The target is a transposase family protein from Staphylococcus, possibly just one domain of it.

Target sequence: MCNDISEILGIKVKNLKITQNLGLHVHKNVQALFYEGQLTYHPSACECCGIKNDNHLIIKHGFRKTNVYMGLIFERPAYLKLKKQRFYCKACQRTFTAETPYIQPRCTISNEVKRMMTWKLSKVTSEKDIAESLCVSPSTVHRHLKVVIR

Starting minibinder: SDEDIMYDIYDLAEDLMDDLQDLAVEKFGAGEGDDDDEEEEEFKDKAFGKDMKKIKAALKELEKYLEKGDLKKFKKALAKLMDMMMDALEKILQ

In silico complex, binder last:
Amino acid sequence: MCNDISEILGIKVKNLKITQNLGLHVHKNVQALFYEGQLTYHPSACECCGIKNDNHLIIKHGFRKTNVYMGLIFERPAYLKLKKQRFYCKACQRTFTAETPYIQPRCTISNEVKRMMTWKLSKVTSEKDIAESLCVSPSTVHRHLKVVIR
Amino acid sequence: SDEDIMYDIYDLAEDLMDDLQDLAVEKFGAGEGDDDDEEEEEFKDKAFGKDMKKIKAALKELEKYLEKGDLKKFKKALAKLMDMMMDALEKILQ
Repeated sequence: MCNDISEILGIKVKNLKITQNLGLHVHKNVQALFYEGQLTYHPSACECCGIKNDNHLIIKHGFRKTNVYMGLIFERPAYLKLKKQRFYCKACQRTFTAETPYIQPRCTISNEVKRMMTWKLSKVTSEKDIAESLCVSPSTVHRHLKVVIR
Repeated sequence: SDEDIMYDIYDLAEDLMDDLQDLAVEKFGAGEGDDDDEEEEEFKDKAFGKDMKKIKAALKELEKYLEKGDLKKFKKALAKLMDMMMDALEKILQ
């Protein structure tokens, strides 16, 4: 039996497959782990117009690619090269992209890393120390602080 | 740092190119092909498809200079990419 890469990483996300371990690569001057993944499914209806997906009205039409920071795995930064399925609705001629709770649209940092930043900010820790401990930029921590302190 | 900013700019450029592609598909219609095939035609308009391929190649060139840390060439490649995307956007908006 093959071990599921996502199970080993502790990432059990519906419709998300970790398809390859790309190994260690230098990224932002550090060695980081890289994985490849795909987010796809069969929509039951169009997110734009609501029509039911009968007779292939909603088709798969390419991918939207992003590099998602997953946080630290065994003290190494880890990235997922994620292919998010594009869909096209023949009825309304609109596009939409596969979604997951794991990462918000147009975001390059997983929700788990954001949760950890929130927790560390509550501990009266300097932004510099948070950035170093999570392997994110100080500007990323500062932007997240602005979201949190509303 | 300059390098962190370059990575942020690249991510934005890629996101903008993806938005441009979605707008073009909505304007010109999706190309014919297998639903599951990544090699399917992106657009019914073949001339715009050629423009889009050039934009994708320009984005790949931008990524090359990002990986090398070459700020000067990165800026030049970015300006070229942005000009190409603006020209393509004008065609979509006509």

All structures and effects on binding described here came from computation, and none was measured in an experiment.

Trial 1 applied Q21E/E26Y to the starting design, the first baseline, and was predicted to be severely damaging. In the binder's first helix, Gln21 had only grazed target Arg86, whereas Glu26 had formed a salt bridge with target Arg94 and hydrogen bonds to Thr95. The variant could not be placed reliably on the target. Tyrosine cannot supply that salt bridge, a plausible cause, although the two mutations were not separated.

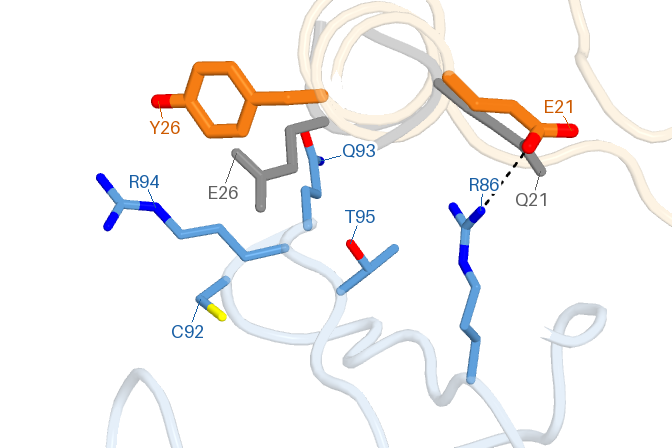
Q21E/E26Y near target Arg86, Arg94 and Thr95, with old side chains in gray, new ones in orange and target residues in blue. Throughout, dashed lines are the polar contacts of just the one model drawn; some don't hold up in repeat predictions, and the text doesn't count them.

Trial 2, V25L, came out ahead in the prediction. Val25, in the same helix, had rested against His61, Tyr88 and Thr95 on the target's strands, and leucine kept those partners. Its extra carbon probably filled this partly aromatic patch better. Elsewhere, binder Asp4 and Asp8 picked up target Lys28, while Asp18 lost its salt bridge to target Arg64. V25L entered the baseline.

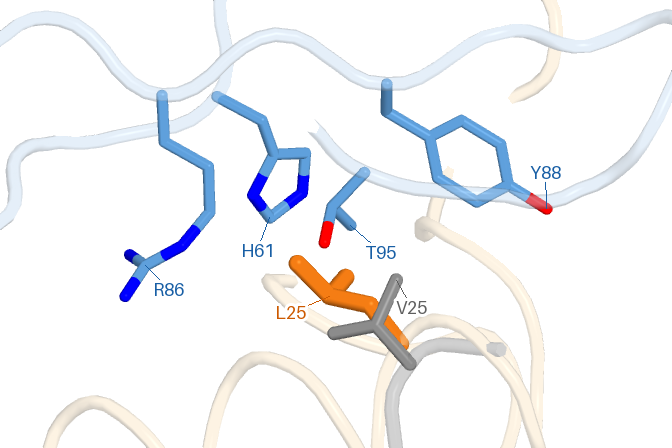
V25L beside target His61, Arg86, Tyr88 and Thr95.

In trial 3, E14N fell far behind the baseline in the prediction. Glu14, also in the first helix, had made only glancing contact with target Lys65, yet the asparagine variant had no dependable binding mode. Removing a negative charge near a lysine or weakening the helix may have mattered, but so faint a contact does not explain so large a loss.

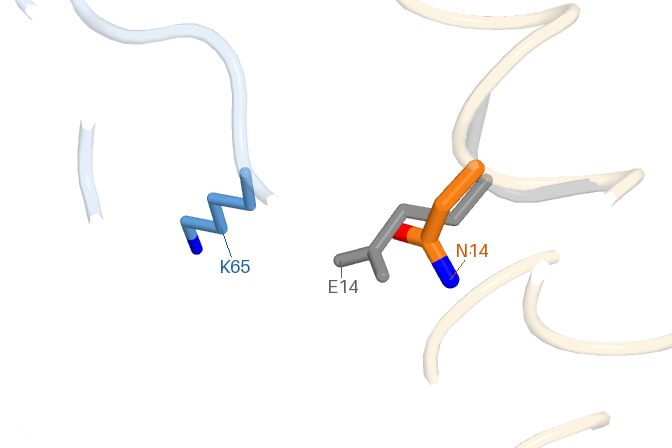
E14N near target Lys65, with the variant laid onto the baseline's pose.

D19Q, in trial 4, was predicted to be highly damaging. From the first helix, Asp19 had formed salt bridges with target Arg64, on a strand, and Arg106, in a loop. With glutamine, no trustworthy complex emerged. An amide can still hydrogen bond to arginine, so the result suggested that this site needed the charge, the shorter reach of aspartate, or both.

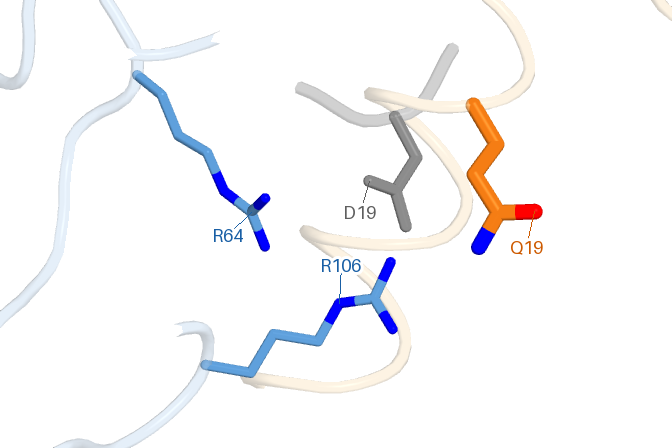
D19Q with target Arg64 and Arg106.

Trial 5 combined E26Q/G33N and came out behind in the prediction. Gln26 merely brushed target Gln93 and Arg94, without the glutamate's salt bridge or its hydrogen bonds to Thr95. The binder shifted, and its Asp22 took up a hydrogen bond to Thr95. Loop position 33 had no lasting target contact as either residue, which made position 26 the likelier cause, though replacing a flexible glycine could also have contributed.

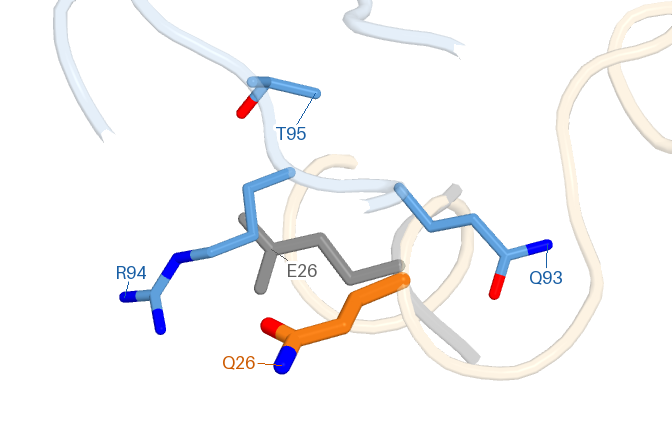
E26Q beside target Gln93, Arg94 and Thr95.

The prediction for trial 6 was that D11L would be tolerated, finishing about level with the baseline. Asp11, in the first helix, had hardly reached target Asn67, while leucine settled against it. The binder moved, gaining a salt bridge from its Glu14 to target Lys65 but losing those from Asp8 to target Lys28 and from Asp18 to target Arg86. Gains and losses apparently cancelled, and Asp11 stayed.

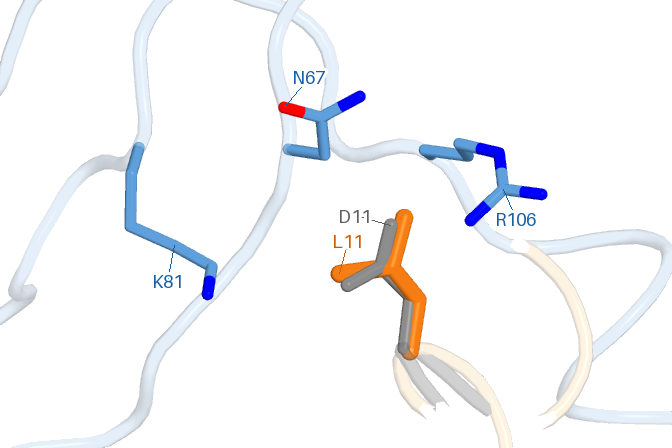
D11L near target Asn67, Lys81 and Arg106, with the old binder laid onto the new pose.

Trial 7 introduced D18L, which was predicted to be damaging. Asp18, in the first helix, had hydrogen bonded through its backbone to target Arg64 and Arg86, and had also made a hydrogen bond to the backbone of Lys65 and a salt bridge with Arg86. Leucine only lay against the arginines, and binder Tyr7 lost its packing on target His27 and Lys28. A hydrocarbon side chain seemed a poor substitute in this polar network.

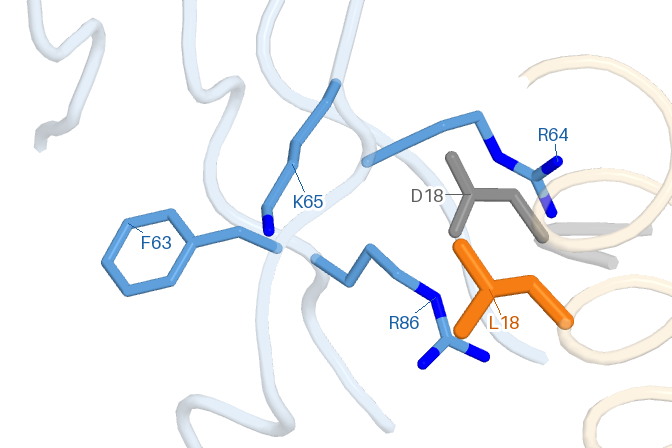
D18L among target Phe63, Arg64, Lys65 and Arg86.

With E14Y/D19H, trial 8 came out far behind in the prediction. These helix mutations removed both the acid near target Lys65 and the acid bridging target Arg64 and Arg106, and the binder's position became uncertain. Neither tyrosine nor a mostly neutral histidine replaces a carboxylate. Each position had already proved sensitive on its own, so either mutation could have been responsible.

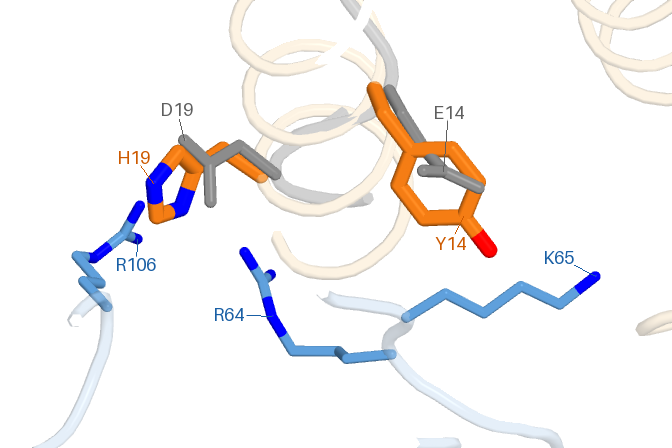
E14Y/D19H near target Arg64, Lys65 and Arg106, with the variant laid onto the baseline's pose.

For trial 9, E26P was predicted to be damaging. Proline gave up the glutamate's interactions with target Arg94 and Thr95 and kept only a marginal contact with Gln93. The binder shifted, and its Asp15 lost a salt bridge with target Arg106. Proline can also disturb a helix, but the missing carboxylate was the feature shared with the earlier variants at this position.

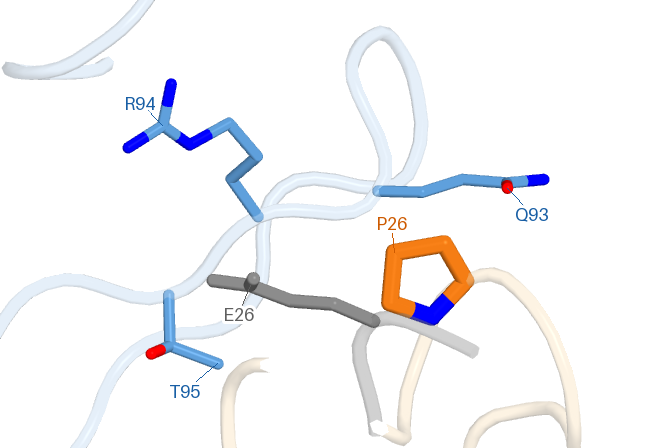
E26P next to target Gln93, Arg94 and Thr95.

Trial 10, E26R, landed far behind in the prediction. The mutation put a positive charge where the binder had paired with target Arg94, and no credible arrangement of the two chains was found. Repulsion on top of the lost salt bridge and hydrogen bonds would explain why it fared worse than proline.

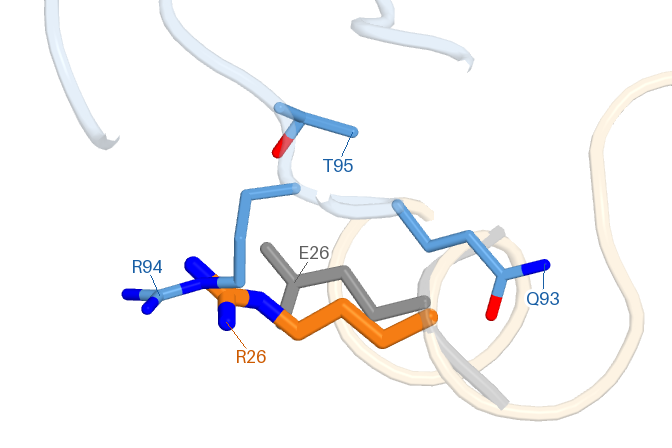
E26R near target Gln93, Arg94 and Thr95, with the variant laid onto the baseline's pose.

D22R followed in trial 11 and was predicted to be severely damaging. Asp22, one helical turn from Asp19, had formed salt bridges with target Arg64 and Arg86. The arginine variant had no well-defined place on the target, probably because a long, positive side chain was both crowded and repelled in this cluster of arginines.

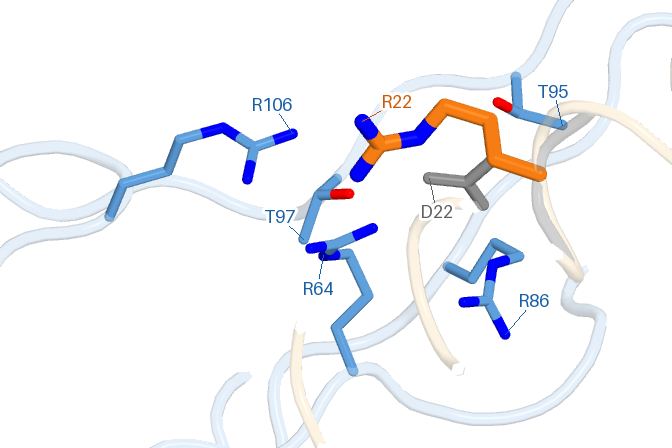
D22R near target Arg64, Arg86, Thr95 and Arg106, with the variant laid onto the baseline's pose.

In trial 12, E26K/A30M came out behind by a wide margin in the prediction. Lysine reversed the charge facing target Arg94, while methionine replaced a small loop residue that had nestled against target His61 and Tyr88. The modelled complex was too uncertain to read contacts from. Given the E26R result, the lysine could have been enough, so little was learned about methionine at position 30.

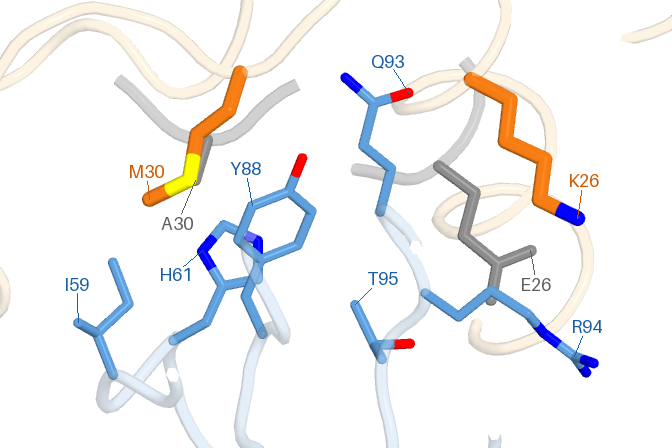
E26K/A30M with target Ile59, His61, Tyr88, Arg94 and Thr95.

Trial 13 made the mutation D4E, and it was predicted to be damaging. Asp4, near the start of the first helix, had leaned on Lys28 in a target loop. Glutamate scarcely met that lysine, and the binder shifted. Since the charge was unchanged, the extra methylene presumably spoiled the local fit.

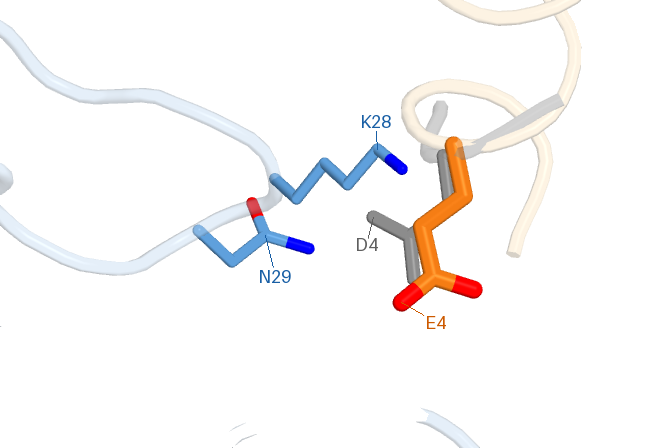
D4E beside target Lys28 and Asn29.

Trial 14, D18N, was predicted to be advantageous. Asn18 preserved the hydrogen bonds from its backbone to target Arg64 and Arg86, the packing on Arg64 and the hydrogen bond to the backbone of Lys65, but gave up the salt bridge with Arg86. Binder Leu25 replaced Gln21 in packing against that arginine.

Taken with D18L, this suggested that position 18 needed a small polar side chain more than a charge. Unlike aspartate, asparagine can donate hydrogen bonds, which may suit a partner on the target's backbone, though the contacts did not settle the reason for the gain. D18N joined V25L in the baseline.

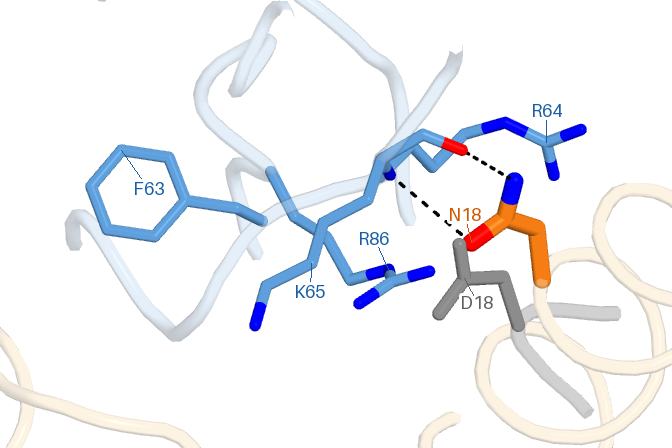
D18N among target Phe63, Arg64, Lys65 and Arg86.

E39D, in trial 15, was predicted to be tolerated, with essentially no change. Position 39 lay in the binder's acidic loop and had no persistent contact with the target before or after. Shortening the side chain while keeping its charge had little to disturb, and the baseline was left as it was.

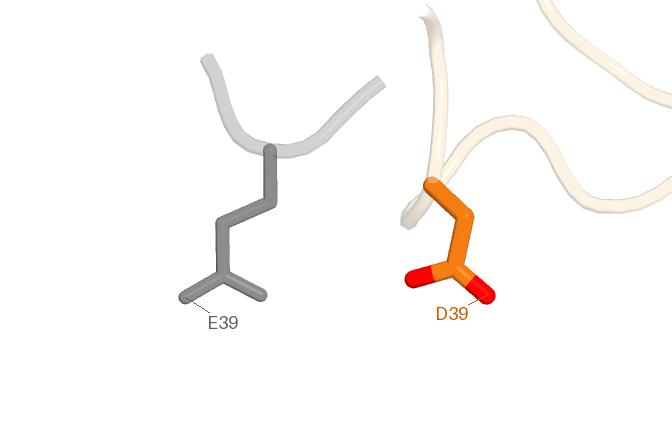
E39D, with the old binder laid onto the new pose and no target residue close enough to be drawn.

In trial 16, E41P came out far behind in the prediction. Glu41, in the same loop, had only skimmed target His61, and proline made similarly light contact with His61, Gly62 and Arg86. The binder shifted, however, so that its Leu25 no longer packed on target Thr95 and its Glu26 lost a hydrogen bond there. Proline may have constrained the backbone awkwardly beside binder Glu42, whose backbone had hydrogen bonded to His61 in the starting design.

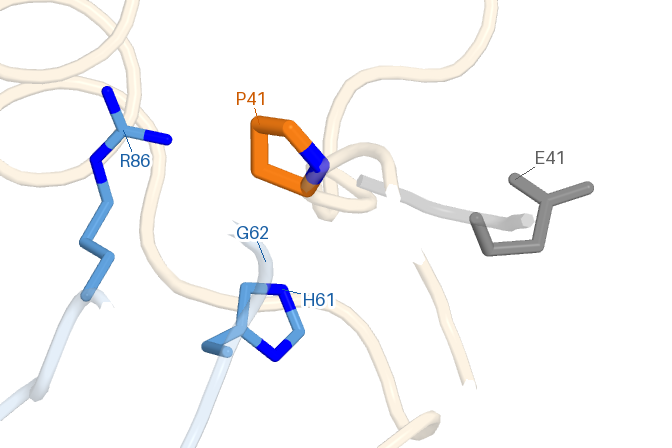
E41P near target His61, Gly62 and Arg86, with the old binder laid onto the new pose.

Trial 17 paired A30P/E39D and came out ahead in the prediction. Pro30, in the loop after the first helix, kept alanine's packing on target His61 and Tyr88 and extended it to Ile59. Binder Glu26 also gained packing on target Thr95, while Asp39 again made no lasting contact. Because E39D alone had made no real difference to this same baseline, the gain most likely came from proline, whose ring offers more nonpolar surface and may have steadied the loop. Both mutations were kept.

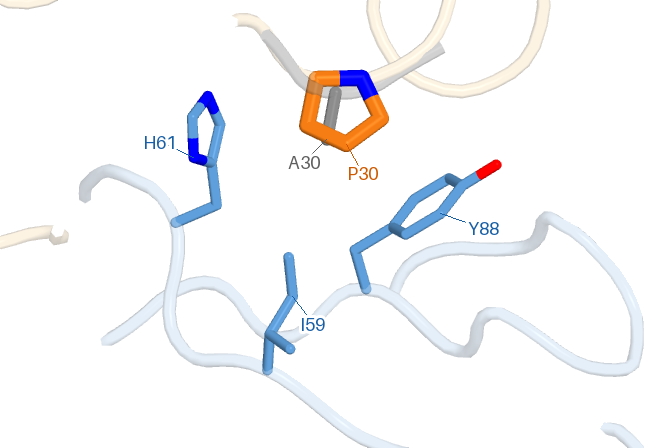
A30P against target Ile59, His61 and Tyr88.

The best design overall carried D18N/V25L/A30P/E39D. It came out far ahead of the starting design in the prediction, and its interface was modelled with confidence.

Final sequence: SDEDIMYDIYDLAEDLMNDLQDLALEKFGPGEGDDDDEDEEEFKDKAFGKDMKKIKAALKELEKYLEKGDLKKFKKALAKLMDMMMDALEKILQ

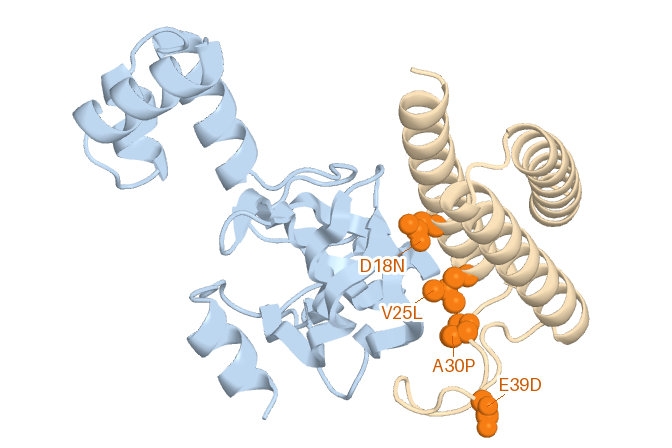
The whole final complex, with the target in pale blue, the binder in pale orange and side chains that differ from the start as orange spheres.

For this target, the predictions favored a helix presenting acids to an arginine-rich face. Binder Asp15 and Asp19 paired with target Arg64 and Arg106, Asp22 with Arg64 and Arg86, and Glu26 with Arg94 while also hydrogen bonding to Thr95. Every variant that replaced Asp19, Asp22 or Glu26 fell behind, and Asp15 was never varied. Position 18 was the exception within this acidic stripe, doing best with a small, neutral hydrogen bonder, asparagine.

Next to the charged region, the predictions favored modestly larger nonpolar side chains: leucine at binder position 25, against target His61, Arg86, Tyr88 and Thr95, and probably proline at 30, against Ile59, His61 and Tyr88. Untested supporting contacts ran from binder Tyr7 to target His27 and Lys28, and from binder Asp35 and Glu42 to the strand spanning target Lys60 to Gly62. Binder positions 11 and 39 accepted the substitutions tried without benefit.

The predictions argued against positive charges at binder positions 22 and 26, leucine at 18, proline at 26 or 41, and lengthening Asp4. They also favored keeping Glu14, which was costly to replace even though it had little direct contact with the target.